# Nanobody swaps against a plasmid stabilization protein

The surface this nanobody covers is mostly helical, with a short stretch of strand along one edge. It mixes small and branched hydrophobic side chains with polar and charged ones, and it belongs to a plasmid stabilization protein from Candidatus Uhrbacteria, of which the sequence here may be just one domain. All the structures and binding effects below come from a model, and none is an experimental observation.

Target: MASRLAVAPLALRDTLAIARYIARDNPDAAVSFITALETTGHALAEMSEMGRRLAFQHPALHNVRHMRVSRAFSAYLIFYRPVHKGVEMIRVLHGARDFPSLFKTER

Starting nanobody: EVQLQASGGGLVQPGGSLRLSCAASGISFSSRIVSWYRQAPGKQREVVATIFIIGVALYQDSVEGRFTISRDMAKNTVYLQMNSLKPEDTAVYFCNARLNYDSREQYWGQGTQVTVSS

A model of the two together, with the target as the first chain:
């Protein structure tokens, strides 16, 4: 069975918001962003332990890892967890420094 | 053999609606980026809508809010729902599938004519 890349509803909303933001200045870059995200996500589905564990602990975020989007979009992070024969993308966020605060409100 | 079959075009009055279908055999749309293009007489072919493998859709500015691209994985079919049609939407519409945005391996359907006229 092929490796699975699942995308949580919040990760889809994150992706669309980022793509729309980029597209205001450069529509081609928005397409490139989604393509880079898909490439990175499929690489994670093949090797789910490539990403780094979170720097803080939270019971709801157990087993969550992150990886930078590839190519020109390394300012963005994919947050994901391993699932049966693949990964699930949880969030896609700009490399903002206050990740713990962002996840505390999401209990 | 890979085949894309586009259908659903026709003649419609301004403000009307049409749904285009693109059914595939020989490939799965679950692993492809799928786009609708259109070409009006005397104009270059242009992309109208794209649905990415993860399900995000992007639209040309002139159709956003009026057109919706979607997939039915069980039927291996991609749709373009076209609402609030205008005369400037008149064109031959083509579907296209590719593995990724830079792939030289891509497939085209035959065109389906959409005519918006009073």

Numbering runs sequentially along each chain, not by an antibody scheme. Every swap is in the nanobody, and each design is built on and compared with the baseline, the best design up to that point. At the outset, the nanobody's CDR2 lies against target V7, T15, V31, I34 and E38, while Y101 in CDR3 rests on target V31 and T35.

## Design 1: N100S

N100S is predicted to leave binding about the same. The CDR3 asparagine has no stable contact, whereas the serine packs against target E38 and hydrogen-bonds to it. An exposed hydrogen bond may do little more than replace one with water, and the swap is not kept.

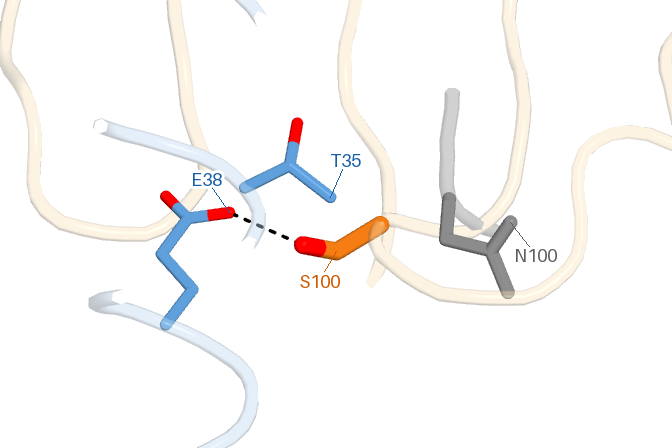
N100S beside target T35 and E38, with the old side chain gray, the new one orange and target residues blue, as in all the close-ups. Throughout, dashed lines are the polar contacts of just the one model drawn; the text counts only contacts that most of the models share.

## Design 2: L58I

L58I is predicted to diminish binding. The CDR2 leucine lies on target V31 and I34, but with isoleucine the model finds no reliable pose, so there are no new contacts to inspect. Branching next to the backbone may suit this spot poorly. Leucine stays.

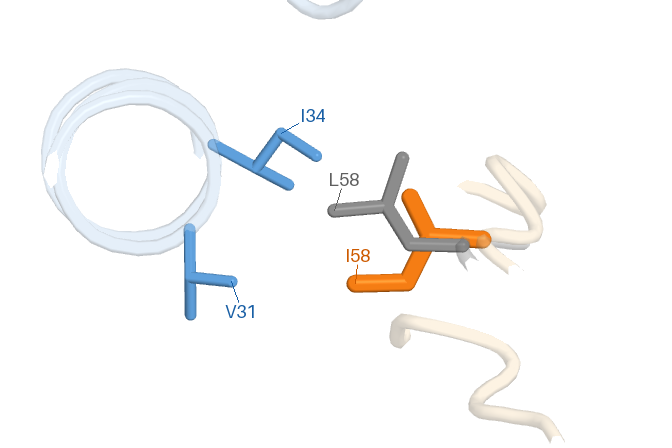
L58I with target V31 and I34.

## Design 3: I33V

The CDR1 swap I33V is predicted to boost binding. Both side chains only graze target E38, so the contacts do not explain the gain from removing a single carbon. This design becomes the baseline.

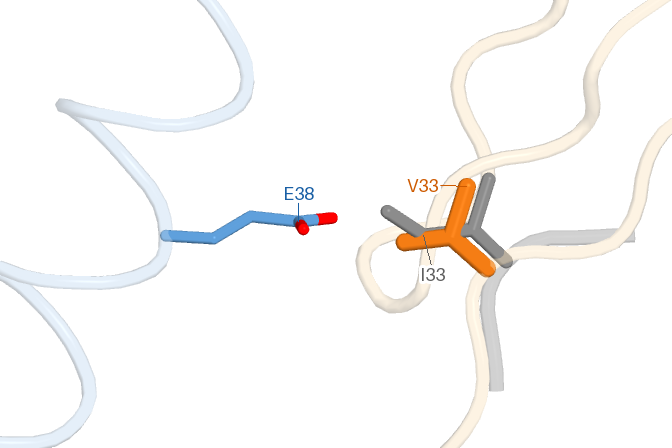
I33V with target E38.

## Design 4: F52S/N100S

Together, F52S/N100S are predicted to boost binding. The CDR2 phenylalanine covers target V31, I34 and E38, while serine just brushes the last two. Nanobody S100 lightly touches target T35 and T39.

The pose also shifts. Nanobody V33 settles onto target I34 and T35, and framework Y37 hydrogen-bonds to target D28. Nanobody L58 leaves target A30 and V31, and Y101 also leaves V31. Removing the ring plausibly lets the nanobody sit differently, although N100S, neutral alone earlier, may contribute here. Both swaps join I33V in the baseline.

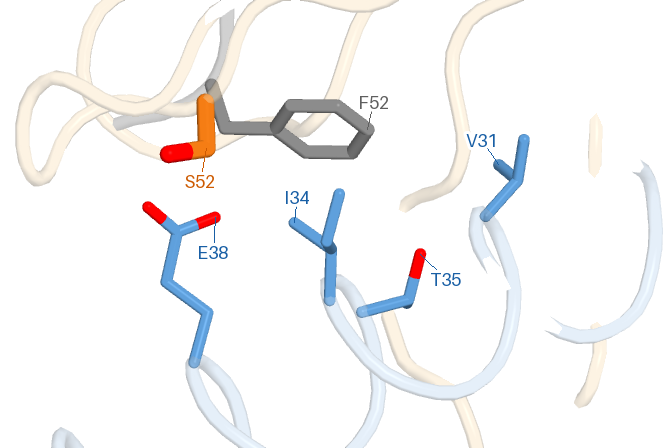
F52S with target V31, I34, T35 and E38.

## Design 5: I53A

Predicted binding is essentially unchanged by I53A. Alanine loses the isoleucine's packing on target E38 but keeps the backbone hydrogen bond to it, suggesting that the main chain does the useful work at this CDR2 position. The baseline stands.

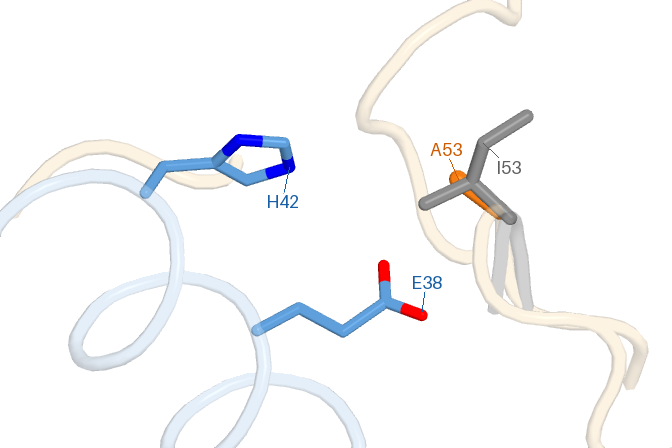
I53A with target E38 and H42.

## Design 6: I53M/S103A

I53M/S103A is also predicted to have little effect on binding. Methionine keeps the backbone bond to target E38 and shifts its packing to H42. In CDR3, A103 skims target T35, where serine has no lasting contact, while nanobody Y101 loses target F73. These small changes may offset one another, and neither swap is kept.

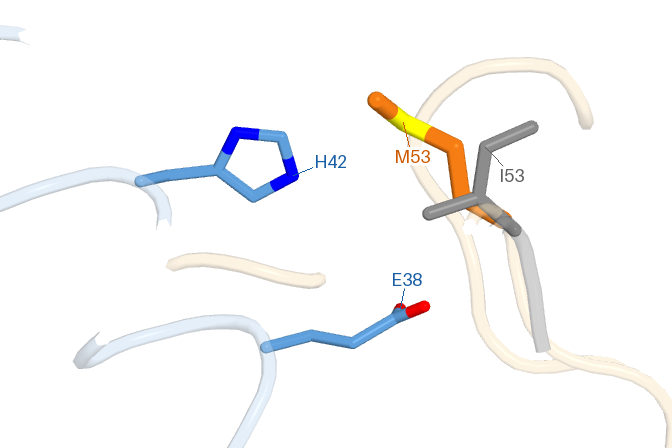
I53M with target E38 and H42.

## Design 7: R32L/D102S

With R32L/D102S, predicted binding holds steady. Nanobody position 32, in CDR1, makes no stable contact before or after, and S102 loses the aspartate's light touch on target T39 and S70.

CDR3 rearranges its contacts: S100 gains a backbone hydrogen bond to target T39, and Y101 trades target S32 and A36 for H42. Against those gains, nanobody V33 loses target T35, and nanobody R104 approaches the like-charged target R71. The baseline is unchanged.

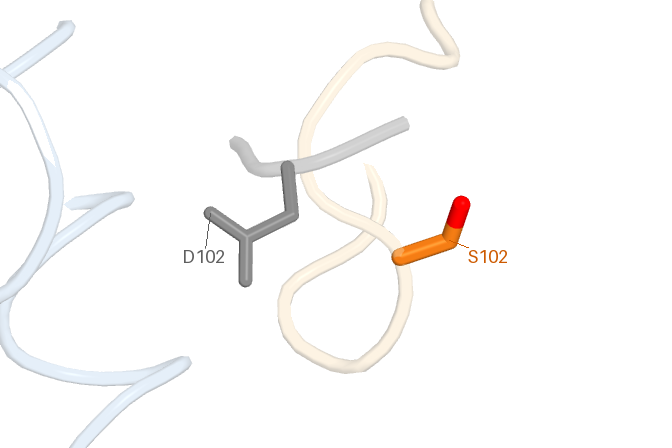
D102S with the old binder laid onto the new pose and no target residue near enough to draw.

## Design 8: R32K/I54Y

R32K/I54Y is predicted to neither boost nor diminish binding. The lysine, like the arginine, has no steady target partner. In CDR2, I54 packs against target V7, L12 and E38, with a backbone hydrogen bond to E38. Tyrosine gives up that bond and L12, but reaches target L5 and H42 and hydrogen-bonds to the histidine. The strand edge seems to have room for a ring, but the pair brings no advantage and is dropped.

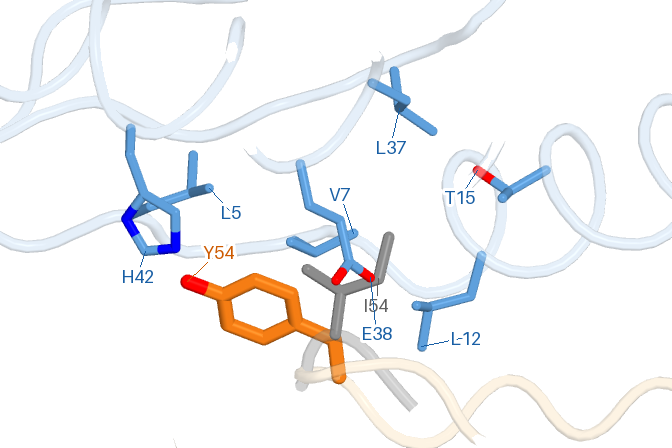
I54Y with target L5, V7, L12, T15, L37, E38 and H42.

## Design 9: L58H/Y101F

L58H/Y101F is predicted to diminish binding sharply. In the current pose, nanobody L58 lies on target A19, R20 and I34, and the more polar histidine loses R20. Nanobody Y101 packs against target S32, T35, A36, A72 and F73, with a backbone hydrogen bond to T39. Phenylalanine, lacking the hydroxyl, packs only on A36 and S70.

Nanobody V33 also loses target I34, though S52 gains packing on target E38 and V56 on L12. Either swap could account for the drop, and both are discarded.

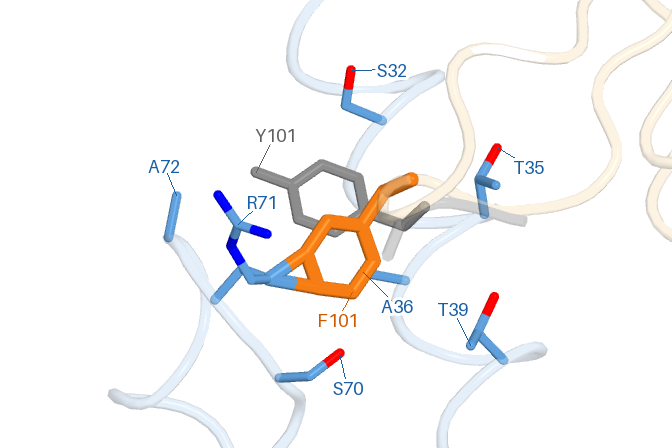
Y101F with target S32, T35, A36, T39, S70, R71 and A72.

## Design 10: I54V/L58V

A large predicted loss of binding follows I54V/L58V. Nanobody V54 keeps the backbone bond to target E38 but no longer packs on V7, L12 or E38, and V58 loses target R20. Between them, nanobody V56 comes off target T15, while R104 again nears target R71. The shorter side chains probably leave this hydrophobic stretch underfilled, though their shares cannot be separated. The baseline stays.

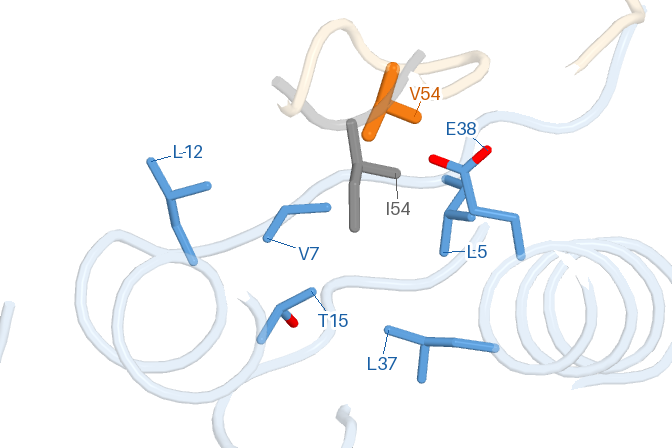
I54V with target L5, V7, L12, T15, L37 and E38.

## Design 11: S52F/Y101S

S52F/Y101S is predicted to diminish binding greatly. The restored phenylalanine returns to target V31, I34 and E38, and the pose shifts. Nanobody V33 loses target I34 and T35, and Y37 loses its bond to target D28, undoing the gains of design 4. That fits the idea that a ring at 52 holds the nanobody in a poorer position. However, S101 also replaces the tyrosine's broad packing with a hydrogen bond to target T35, so the cause may be shared. Neither swap is kept.

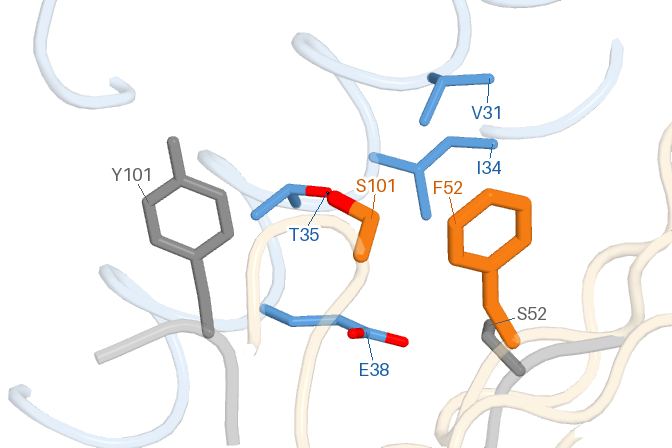
Y101S and S52F with target V31, I34, T35 and E38, the old binder laid onto the new pose.

## Design 12: V33A/V56I

For V33A/V56I, the prediction is much diminished binding. Nanobody V33 packs on target I34 and T35, whereas alanine scarcely reaches T35. In CDR2, the larger I56 packs on target L12 in place of T15, and nearby L58 loses target R20 and I34. A gap at one site and crowding at the other could each contribute. Both valines remain.

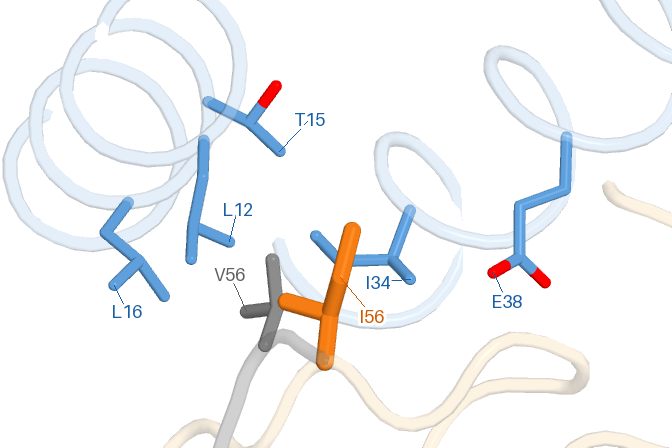
V56I with target L12, T15, L16, I34 and E38.

## Design 13: I54L/S100R

I54L/S100R is predicted to diminish binding. Leucine keeps the backbone bond to target E38 and the packing on V7 and E38, but exchanges L12 for L5. Arginine, like the serine, only brushes target T35 and T39, with no salt bridge to show for its charge. These modest contact changes do not clearly explain the loss, and the pair is set aside.

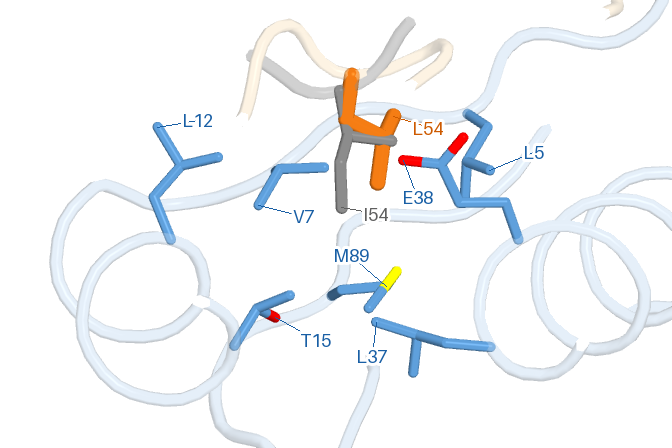
I54L with target L5, V7, L12, T15, L37, E38 and M89.

## Design 14: R32Y/S103A

R32Y/S103A is predicted to boost binding. Nanobody Y32 has no steady target contact, but A103 now packs on target T35, where a methyl group suits the threonine's own. Nanobody S100 gains hydrogen bonding with target T39, including a link between the two backbones, and I53 packs on target H42. In exchange, nanobody Y37 loses its bond to target D28, and R98 loses target V31 and S32.

S103A brought no gain alongside I53M, so the tyrosine may help indirectly, perhaps by shaping the loops, but neither swap is tested alone. Both enter the baseline.

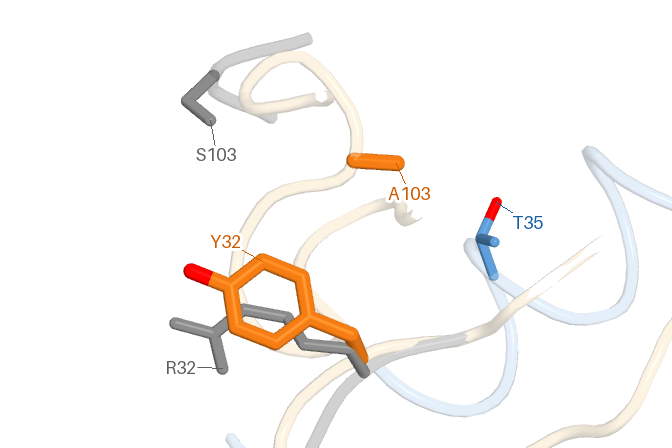
S103A and R32Y with target T35, the old binder laid onto the new pose.

## Design 15: S35T/S52N

S35T/S52N is predicted to diminish binding severely. In the baseline, nanobody S35 in CDR1 grazes target V31, and S52 now hydrogen-bonds to target E38. With both enlarged, the model cannot place the nanobody with confidence. Space may be tight at either site, and the serines stay.

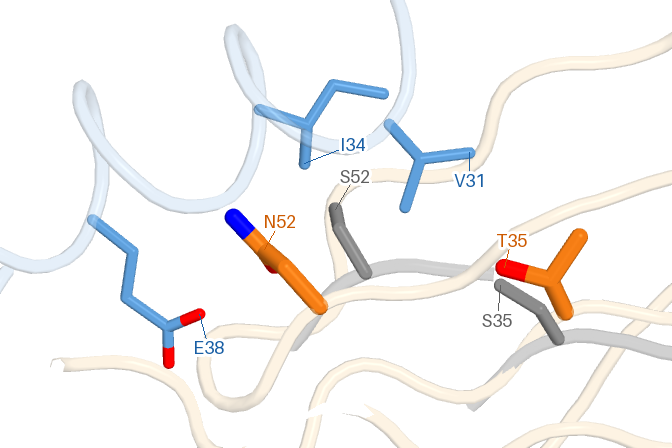
S52N and S35T with target V31, I34 and E38.

## Design 16: V33Y/I53Y

Predicted binding falls steeply with V33Y/I53Y. No dependable pose emerges, so the fate of the V33 contacts with target I34 and T35, and of the I53 contacts with target E38 and H42, is unknown. A ring at the closely packed position 33 is a plausible culprit, but tolerance of alanine and methionine at 53 does not clear tyrosine there. Neither is carried forward.

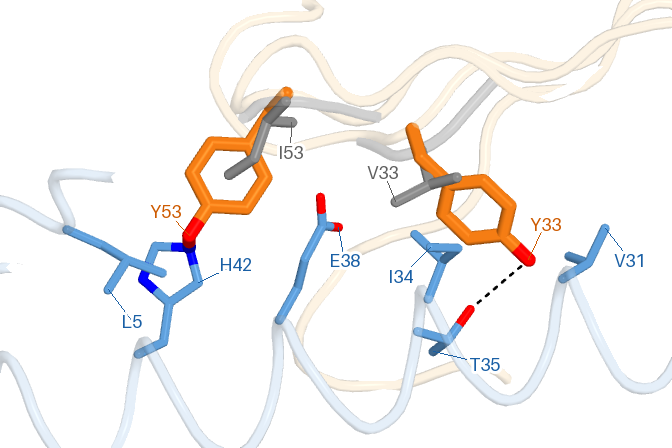
V33Y and I53Y with target L5, V31, I34, T35, E38 and H42.

## Design 17: S31N/I53M

S31N/I53M makes no appreciable difference to predicted binding. Nanobody position 31, in CDR1, has no stable contact either way. Methionine reproduces the isoleucine's backbone bond to target E38 and its packing on H42, again suggesting some freedom at 53. The baseline holds.

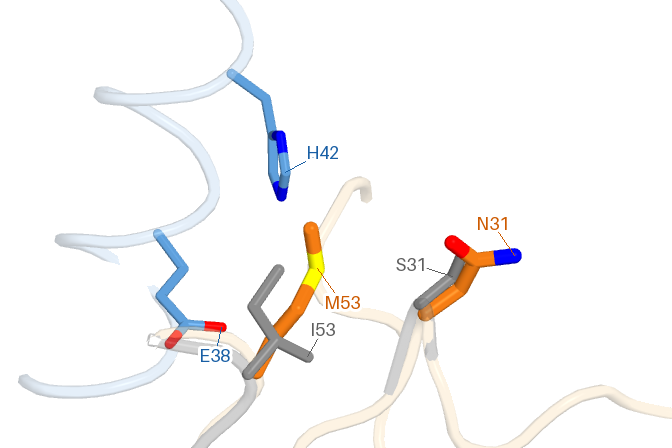
I53M and S31N with target E38 and H42.

## Design 18: R98Y/Y101F

The CDR3 pair R98Y/Y101F is predicted to diminish binding substantially. Nanobody R98 packs on target T35, while tyrosine only grazes it and V31. At 101, either ring packs on target H42, and nanobody Y37 regains its bond to target D28. Looser packing at 98 may matter, but the contacts hardly explain so large a drop. Both swaps are discarded.

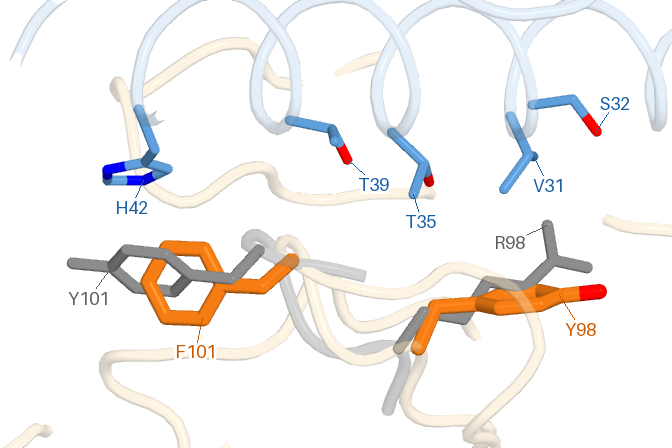
Y101F and R98Y with target V31, S32, T35, T39 and H42.

## Design 19: S31N

On its own, S31N is predicted to leave binding much as it is. Neither side chain engages the target steadily, and the loss of nanobody I53's packing on target H42 has no evident cost. The swap is not kept.

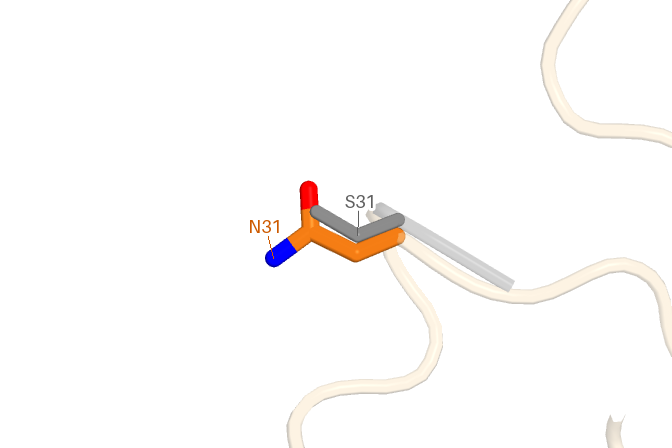
S31N, with no target residue close enough to draw.

## The final design

The best design overall is design 14, which carries R32Y/I33V/F52S/N100S/S103A. Its interface is modelled with confidence, and it is predicted to bind far better than the starting nanobody.

Final nanobody: EVQLQASGGGLVQPGGSLRLSCAASGISFSSYVVSWYRQAPGKQREVVATISIIGVALYQDSVEGRFTISRDMAKNTVYLQMNSLKPEDTAVYFCNARLSYDAREQYWGQGTQVTVSS

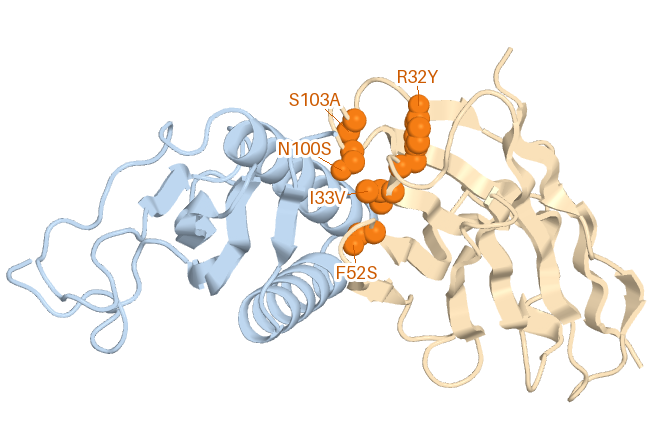
The final complex, with the target pale blue, the nanobody pale orange and side chains that differ from the start as orange spheres.

## What this target wants

The predictions favor aliphatic side chains of well-matched size across the target's hydrophobic face. Nanobody I54 covers target V7 and L12, V56 covers T15 and L16, L58 covers A19, R20 and I34, and V33 covers I34 and T35. From the framework, V47 rests on target P27 and V31 and E64 forms a salt bridge with target R20, though neither position is varied.

Around target E38, they favor small polar residues and an accessible backbone. Nanobody S52, S100 and the main chain at 53 and 54 all hydrogen-bond to this glutamate, and S100 also bonds to target T39 and H42. The rest of CDR3 supplies packing, with R98 and A103 on target T35 and Y101 on H42.

There is some latitude at nanobody positions 31, 32 and 53. The changes to avoid are replacing L58 or Y101, enlarging S52, shortening I54, and making V33 either tiny or aromatic. Most of those warnings rest on paired swaps, so they mark risks without proving individual causes.